# Fitting a nanobody to a bacterial DksA/TraR zinc finger protein

How does a binder meet a surface that sets arginine-rich helices beside a loop of acidic, greasy and cysteine residues? Covering a charge strips away its water, and that cost has to be repaid. This is the problem posed by the target, a bacterial DksA/TraR C4-type zinc finger domain-containing protein.

Target sequence: MPEALTEDEIGVLQRSLLALAEELRSLLSSSQEGARPVDLDEPIGRLSRMDAMQQQSMLRANRVSAQMRLRQAEAAMRRFELDEYGICVECGEDVGFARLEARPEAPFCLQCQSLRESRNT

Starting nanobody: EVQLVESGGGVVQPGGSLRLSCAASGFTFRKSSMYWYRQAAGIERELIASILIAGRTNYVDSVKGRFTISRDNSENTMYLQMNSLRAEDTGLYYCAAIEYLNGGLSDYWGQGTLVTVSS

Structure prediction before any mutation:
């Protein structure tokens, strides 16, 4: 059963959350240039064009994931200000240190996250 | 359009009781954290009580044991039962909500209801 966070754990997680947010901002700033449309100045083979389009699709997907994580990190920082950090936004139970150590931006406990992922299969 | 409408404020003697209500519309109430703030004249608005999704509550020390926050998700209404009122409880009481939506937080505020505690 996850337990309430200690003051030491809160300090560790707050520092981790700030570092994550900065990393995500940096990633999104640099990756926007890499998501530009495929350059068609040269005649390229059908296979080469397909590879470039596939790479661009993967970059856009990774960027969407990072954007969501950043929104979650910013929301989690707001929740620190409200003394609500570490409480699942769906069920209201404690998320727990182990999960937050791995994902300090996580808005849901493992159970609620699993249920949401099941609905989206 | 989001609306939060407070009611139940008034004048009461020290030691008395009041019950405030906050009627909500325009957002998903049951998935929102709800808050009471108060503001005395010339002072910044302060959070005094919160009630999260599933009913978890928090209070500042100055009201703990005297005030009780509650919610009725079927009526989209939050309440604040205020007992053993003191002169320092005088102020404008605001209802607030935070909705978690699309990975982020949206804030909503009411206009406030006045509580005056005087002999």
């Amino acid at each position: 059963m996850p337990e309430a966070l200690t003051e030491d754990e809160i300090g560790v997680l707050q520092r981790s959350l700030l570092a994550l947010a900065e990393e995500l901002r940096s990633l999104l700033s640099s990756s926007q240039e890499g998501a530009r449309p495929v350059d068609l100045d040269e005649p390229i083979g059908r296979l080469s064009r397909m590879d470039a389009m596939q790479q661009q699709s993967m970059l856009r997907a990774n960027r969407v994931s990072a954007q969501m994580r950043l929104r979650q990190a910013e929301a989690a920082m707001r929740r620190f200000e409200l003394d609500e950090y570490g409480i699942c936004v769906e069920c209201g139970e404690d998320v727990g240190f182990a999960r937050l150590e791995a994902r300090p931006e996580a808005p849901f406990c493992l159970q609620c996250q699993s249920l949401r992922e099941s609905r989206n299969t | 359009e989001v609306q939060l409408v407070e009611s139940g404020g008034g004048v009461v003697q020290p030691g008395g009781s009041l019950r405030l209500s906050c009627a909500a519309s325009g957002f998903t109430f049951r998935k929102s954290s709800m808050y009471w703030y108060r503001q005395a004249a010339g002072i910044e608005r302060e959070l005094i009580a919160s009630i999260l999704i599933a009913g978890r509550t928090n209070y500042v020390d100055s009201v703990k044991g005297r005030f009780t926050i509650s919610r009725d998700n079927s009526e989209n209404t939050m309440y604040l039962q205020m007992n053993s009122l003191r002169a320092e409880d005088t102020g404008l009481y605001y209802c607030a909500a935070i909705e978690y939506l699309n990975g982020g937080l949206s804030d909503y505020w009411g206009q406030g209801t006045l509580v005056t505690v005087s002999s």

All structures and outcomes here come from comparing computed models of the complex, and none is measured. Each candidate makes substitutions in the running best, initially the starting nanobody.

## Y100H and D107W

In CDR3, Y100 rests on target V89 and P107, and D107 pairs with target R78. Would Y100H with D107W bind better or worse than the running best?

Far worse, by prediction, and no reliable pose emerges. Lost packing or the lost salt bridge could be responsible.

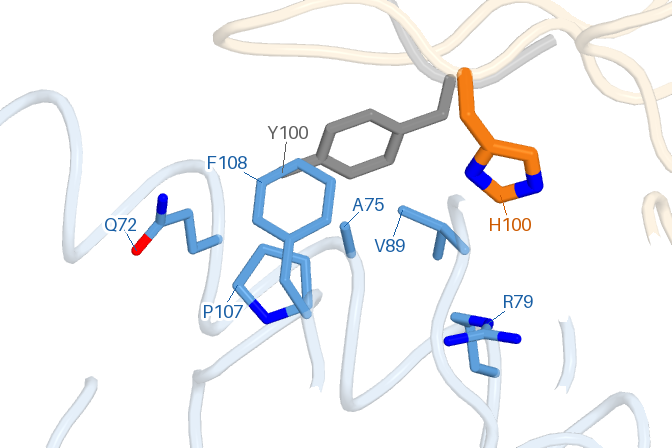
Y100H (old side chain gray, new orange) near target V89, P107 and F108 (blue). Dashes in these pictures mark polar contacts in a single prediction; only those that persist from model to model count as bonds in the text.

## L52R

L52 in CDR2 lies against target E84 and I87. Does L52R retain less affinity?

Yes, it is predicted to retain less. Its placement is uncertain, but arginine may suit this partly greasy spot poorly despite the nearby acid.

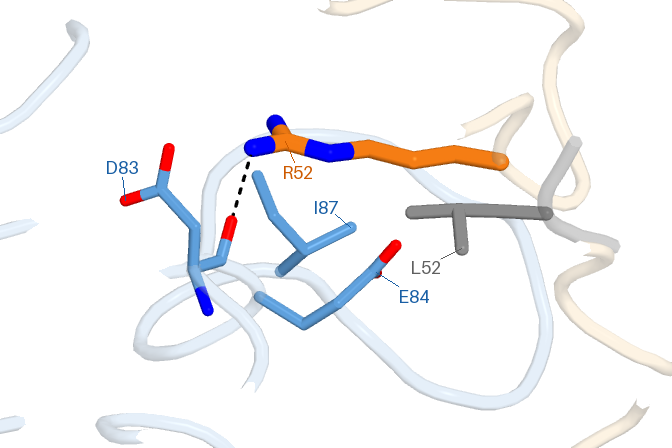
L52R beside target D83, E84 and I87.

## R56Y

R56 in CDR2 touches target I87 and forms a salt bridge with target D94. With R56Y, would the binder hold on more firmly?

No, about as firmly in the model. Tyrosine covers target I87 and G92 in a shifted pose, where new contacts may offset the lost ones.

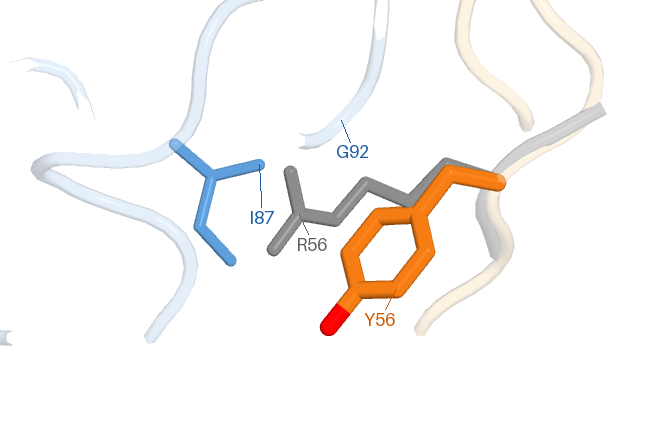
R56Y with target I87 and G92.

## I53H

I53 in CDR2 leans on target V89. If I53H were made, would it lose grip?

Yes, its predicted grip loosens. No dependable pose results, though a polar ring is plausibly a poorer partner for valine.

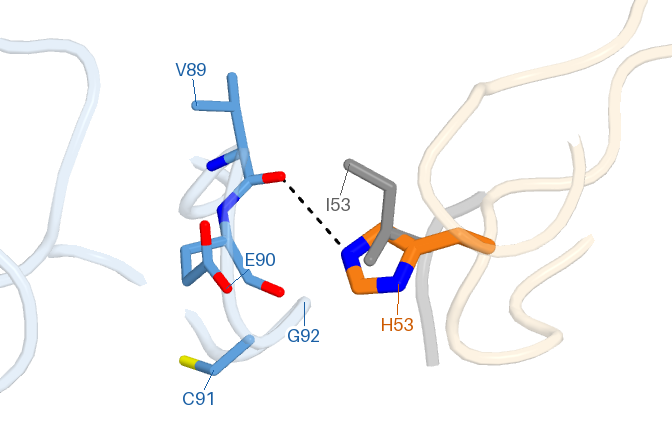
I53H near target V89 through G92.

## S33V and I98R

S33 in CDR1 grazes target E84, while I98 in CDR3 just reaches target R78 and L82. Would S33V with I98R bind better or worse?

Worse, the prediction says, without settling on a pose. Arginine may be repelled by the basic helix, but valine could also be at fault.

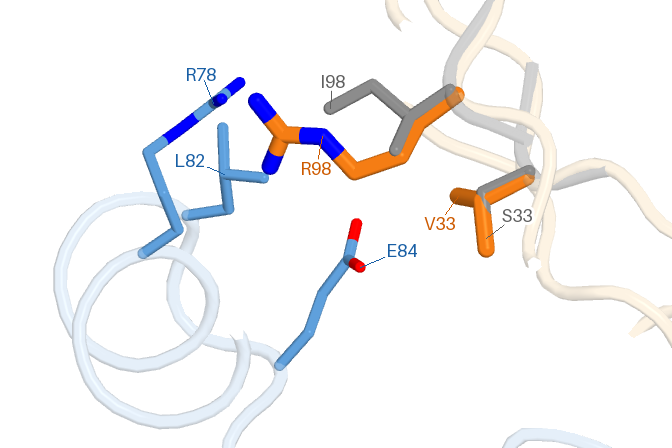
S33V and I98R with target R78, L82 and E84.

## G104T

G104 in CDR3 skims target R71 and A75. Does G104T retain less affinity than the running best, still the starting nanobody?

No, it is predicted to hold far more, and becomes the running best. Threonine hydrogen-bonds to target R71 and may stiffen the loop. The pose shifts too: binder S50 replaces binder Y35 as a partner of target E84, and binder L47 meets target L82.

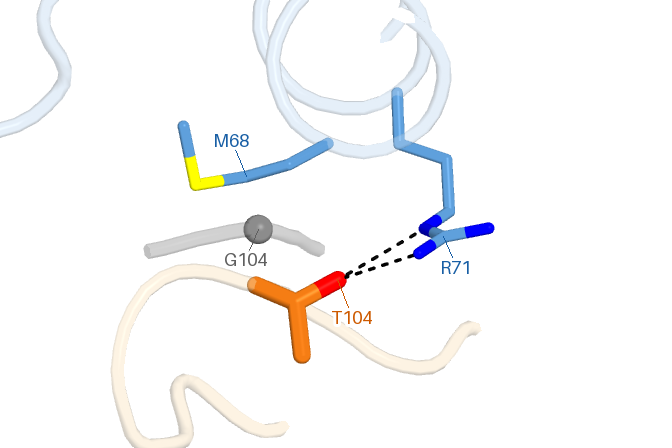
G104T beside target M68 and R71.

## S50R and L52N

In CDR2, S50 hydrogen-bonds to target E84 and L52 now sits against target V89. Would S50R with L52N hold the target more firmly?

No, far less firmly in the model. The binder moves, with arginine bonding to target D83 and the backbone of target L82, while asparagine makes little contact. The new salt bridge apparently cannot repay what the pair gives up.

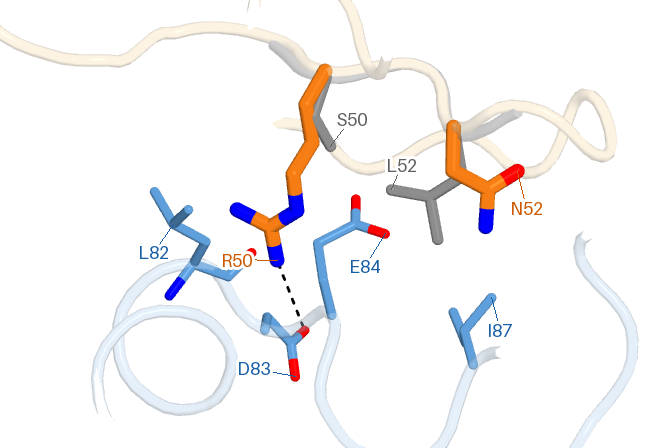
S50R and L52N near target L82, D83, E84 and I87.

## L52Y

The running best still has L52 against target V89. Would L52Y make it lose grip?

No, its predicted grip tightens, and L52Y is carried forward. In an adjusted pose, tyrosine hydrogen-bonds to target E84 and spreads over target I87, V89, C91 and G92. A ring with a polar tip seems to satisfy both sides of this loop's chemistry.

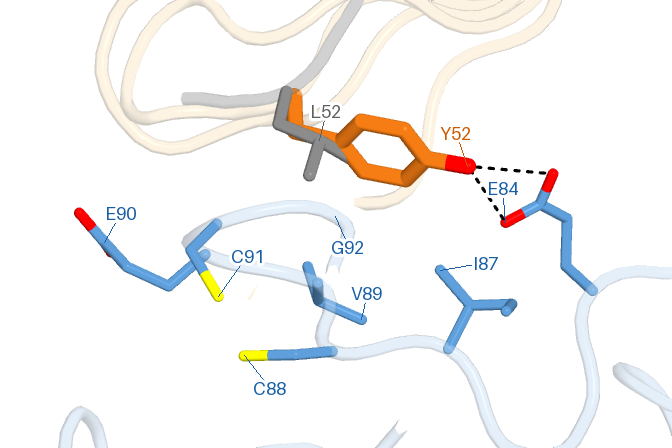
L52Y with target E84 and I87 through G92.

## Y52W

Y52 covers that loop and bonds to target E84. Would Y52W bind better or worse?

Far worse, as computed, with no trustworthy pose. Tryptophan lacks the hydroxyl and may be too broad for the space.

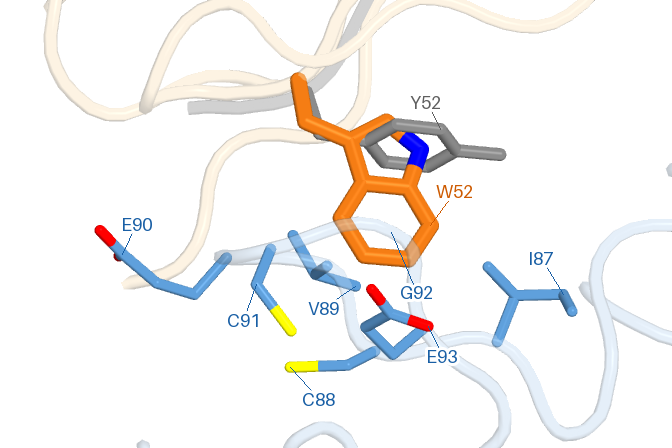
Y52W along target I87 through E93.

## S33D and L105V

S33 brushes target V89, and L105 in CDR3 nestles among target R79, V89 and P107. Does S33D with L105V retain less affinity?

Yes, far less by prediction, and the arrangement is unresolved. Valine may fall short of leucine's partners, or aspartate may bury an unpaired charge.

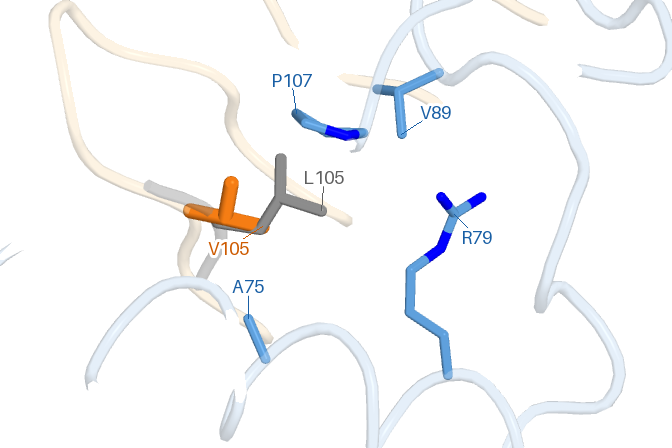
L105V among target A75, R79, V89 and P107.

## I53M

I53 contacts target V89 and E90, bonding backbone to backbone with the latter. Would I53M hold on more firmly?

No, less firmly in the model. Methionine keeps the same contacts, so they do not explain the drop. A rigid, branched hydrocarbon may fit better here than either methionine or histidine.

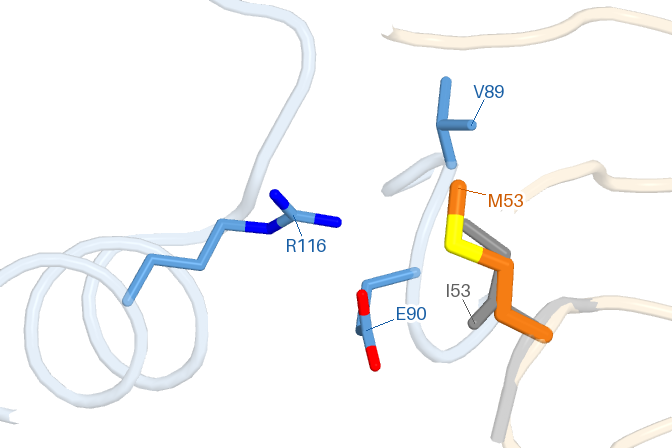
I53M near target V89, E90 and R116.

## K31D and G103M

K31 in CDR1 has no steady partner, and the backbone of G103 in CDR3 bonds to target Q72. Would K31D with G103M lose grip?

No, its computed grip tightens, and both substitutions join the running best. Aspartate forms a salt bridge with target R116, while methionine preserves the backbone bond. The charge pair is a plausible cause, though neither substitution is tested alone.

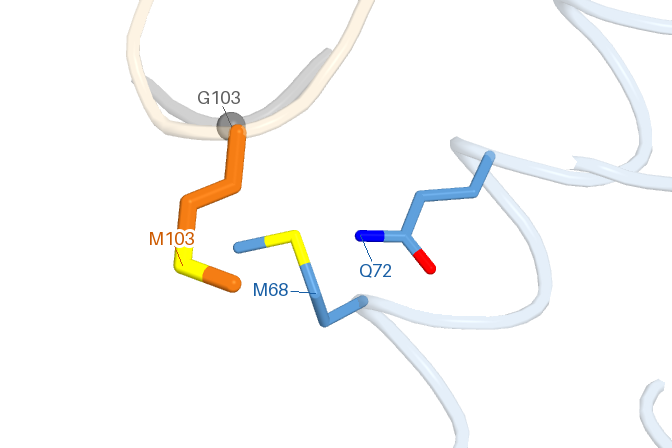
G103M beside target M68 and Q72.

## I98S

I98 now presses on target L82. Would I98S bind better or worse?

Better, by prediction, so it is kept. Serine hydrogen-bonds to target R79, which also gains bonds from binder Y35 and D107. A small polar side chain probably leaves room for this arginine to settle among its partners.

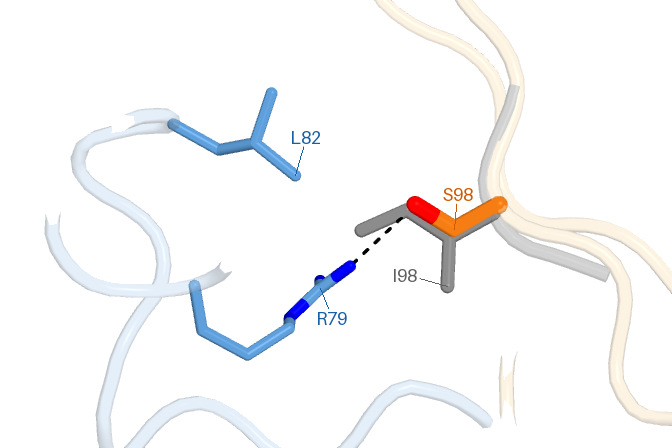
I98S with target R79 and L82.

## Y35R

Y35 in CDR1 bonds to target R79 and lies against target E84. Does Y35R retain less affinity?

No, predicted affinity is about the same, and tyrosine stays. Arginine sits near the like charge of target R79, whose salt bridge to binder D107 disappears. Continued contact with acidic target E84 may compensate.

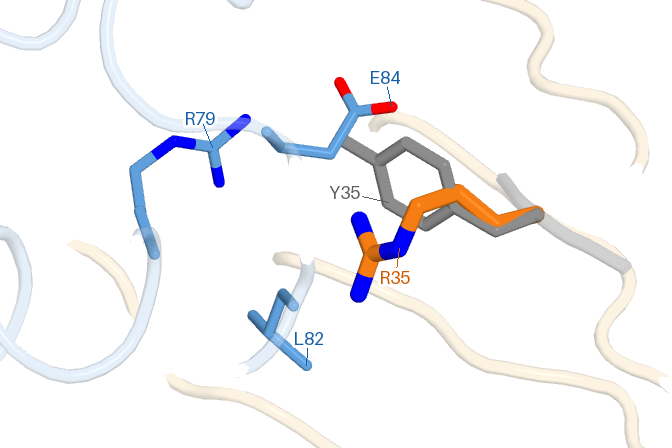
Y35R near target R79, L82 and E84.

## I53R and R56W

I53 packs and pairs backbones with target V89 and E90, while R56 touches target C91 and G92 and bridges to target E93. With I53R and R56W, would the binder hold more firmly?

No, far less firmly by prediction, and it cannot be placed with confidence. Disturbed packing, the lost charge pair or both may be responsible.

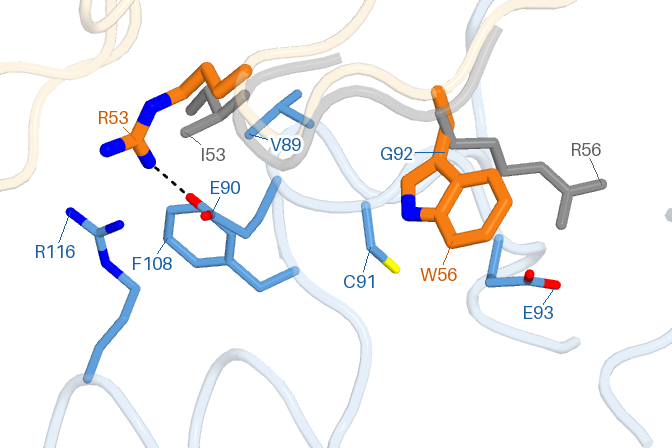
I53R and R56W near target V89 through E93.

## S33M

S33 only lightly meets target R79 and V89. If S33M were made, would it lose grip?

Yes, its modelled grip loosens greatly. Methionine reaches target V89, but the pose shifts and binder Y35 and Y37 lose their hydrogen bonds to the target. There seems to be little room here, consistent with the valine and aspartate candidates.

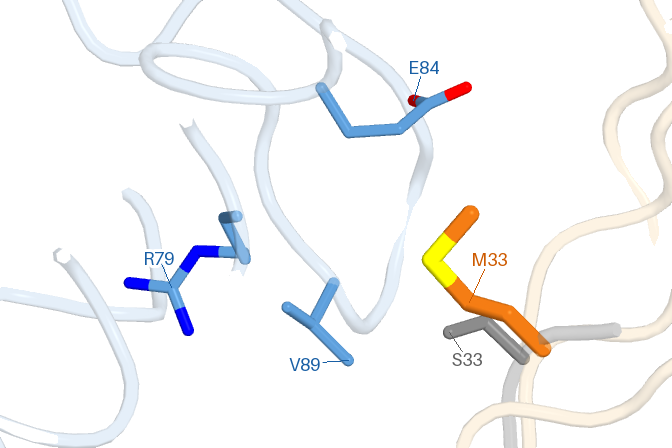
S33M among target R79, E84 and V89.

## A54K

A54 in CDR2 touches target E90 and shares a backbone hydrogen bond with it. Would A54K bind better or worse?

Neither, as predicted binding is about the same, and alanine stays. Lysine keeps the backbone bond and adds contact with target C91, but forms no salt bridge, which may be why little changes.

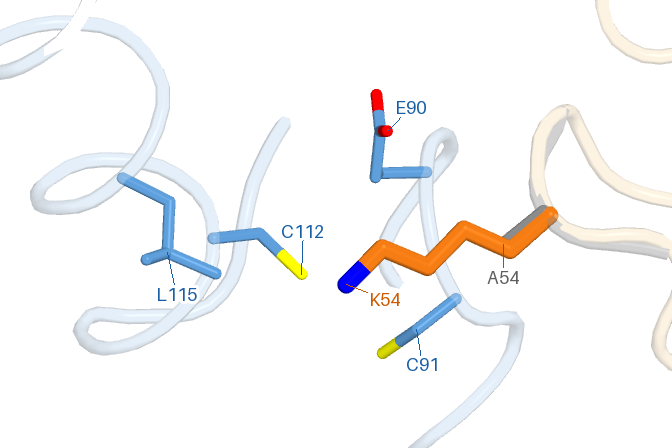
A54K beside target E90 and C91.

## What does this target want from a binder?

The best design carries K31D, L52Y, I98S, G103M and G104T, and is predicted to bind far better than the start, with a confidently modelled interface.

Final sequence: EVQLVESGGGVVQPGGSLRLSCAASGFTFRDSSMYWYRQAAGIERELIASIYIAGRTNYVDSVKGRFTISRDNSENTMYLQMNSLRAEDTGLYYCAASEYLNMTLSDYWGQGTLVTVSS

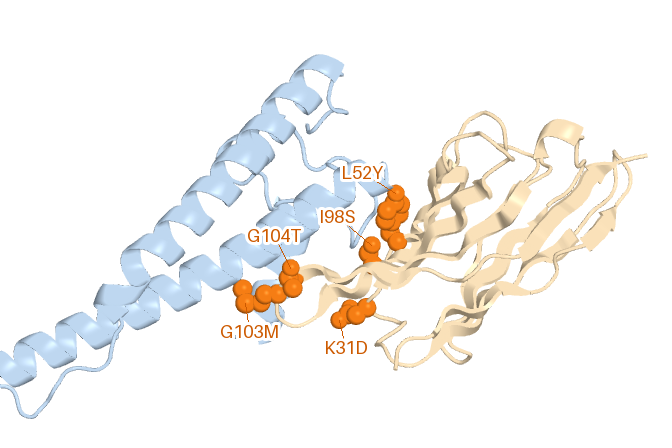
The final complex, with the target pale blue, the binder pale orange and substituted side chains as orange spheres.

Along the target's cysteine-bearing loop, the predictions favor tyrosine at binder position 52 and isoleucine at 53, supported by backbone bonds from 53 and 54. Binder S50 and Y52 share target E84. Along the helix, they favor small hydroxyl side chains: threonine at 104 for the backbone of target R71, and serine at 98 for target R79.

Binder Y100 and L105 supply packing, while acids face the arginines, binder D107 with target R78 and R79, and binder D31 with target R116. These four positions change only in paired substitutions, so their individual worth is less certain.

The predictions tolerate Y35R, A54K and R56Y without rewarding them. They disfavor bulk at binder position 33, arginine or tryptophan at 52, and histidine or methionine at 53. No candidate that adds a positive side chain improves predicted binding, even beside the target's acids.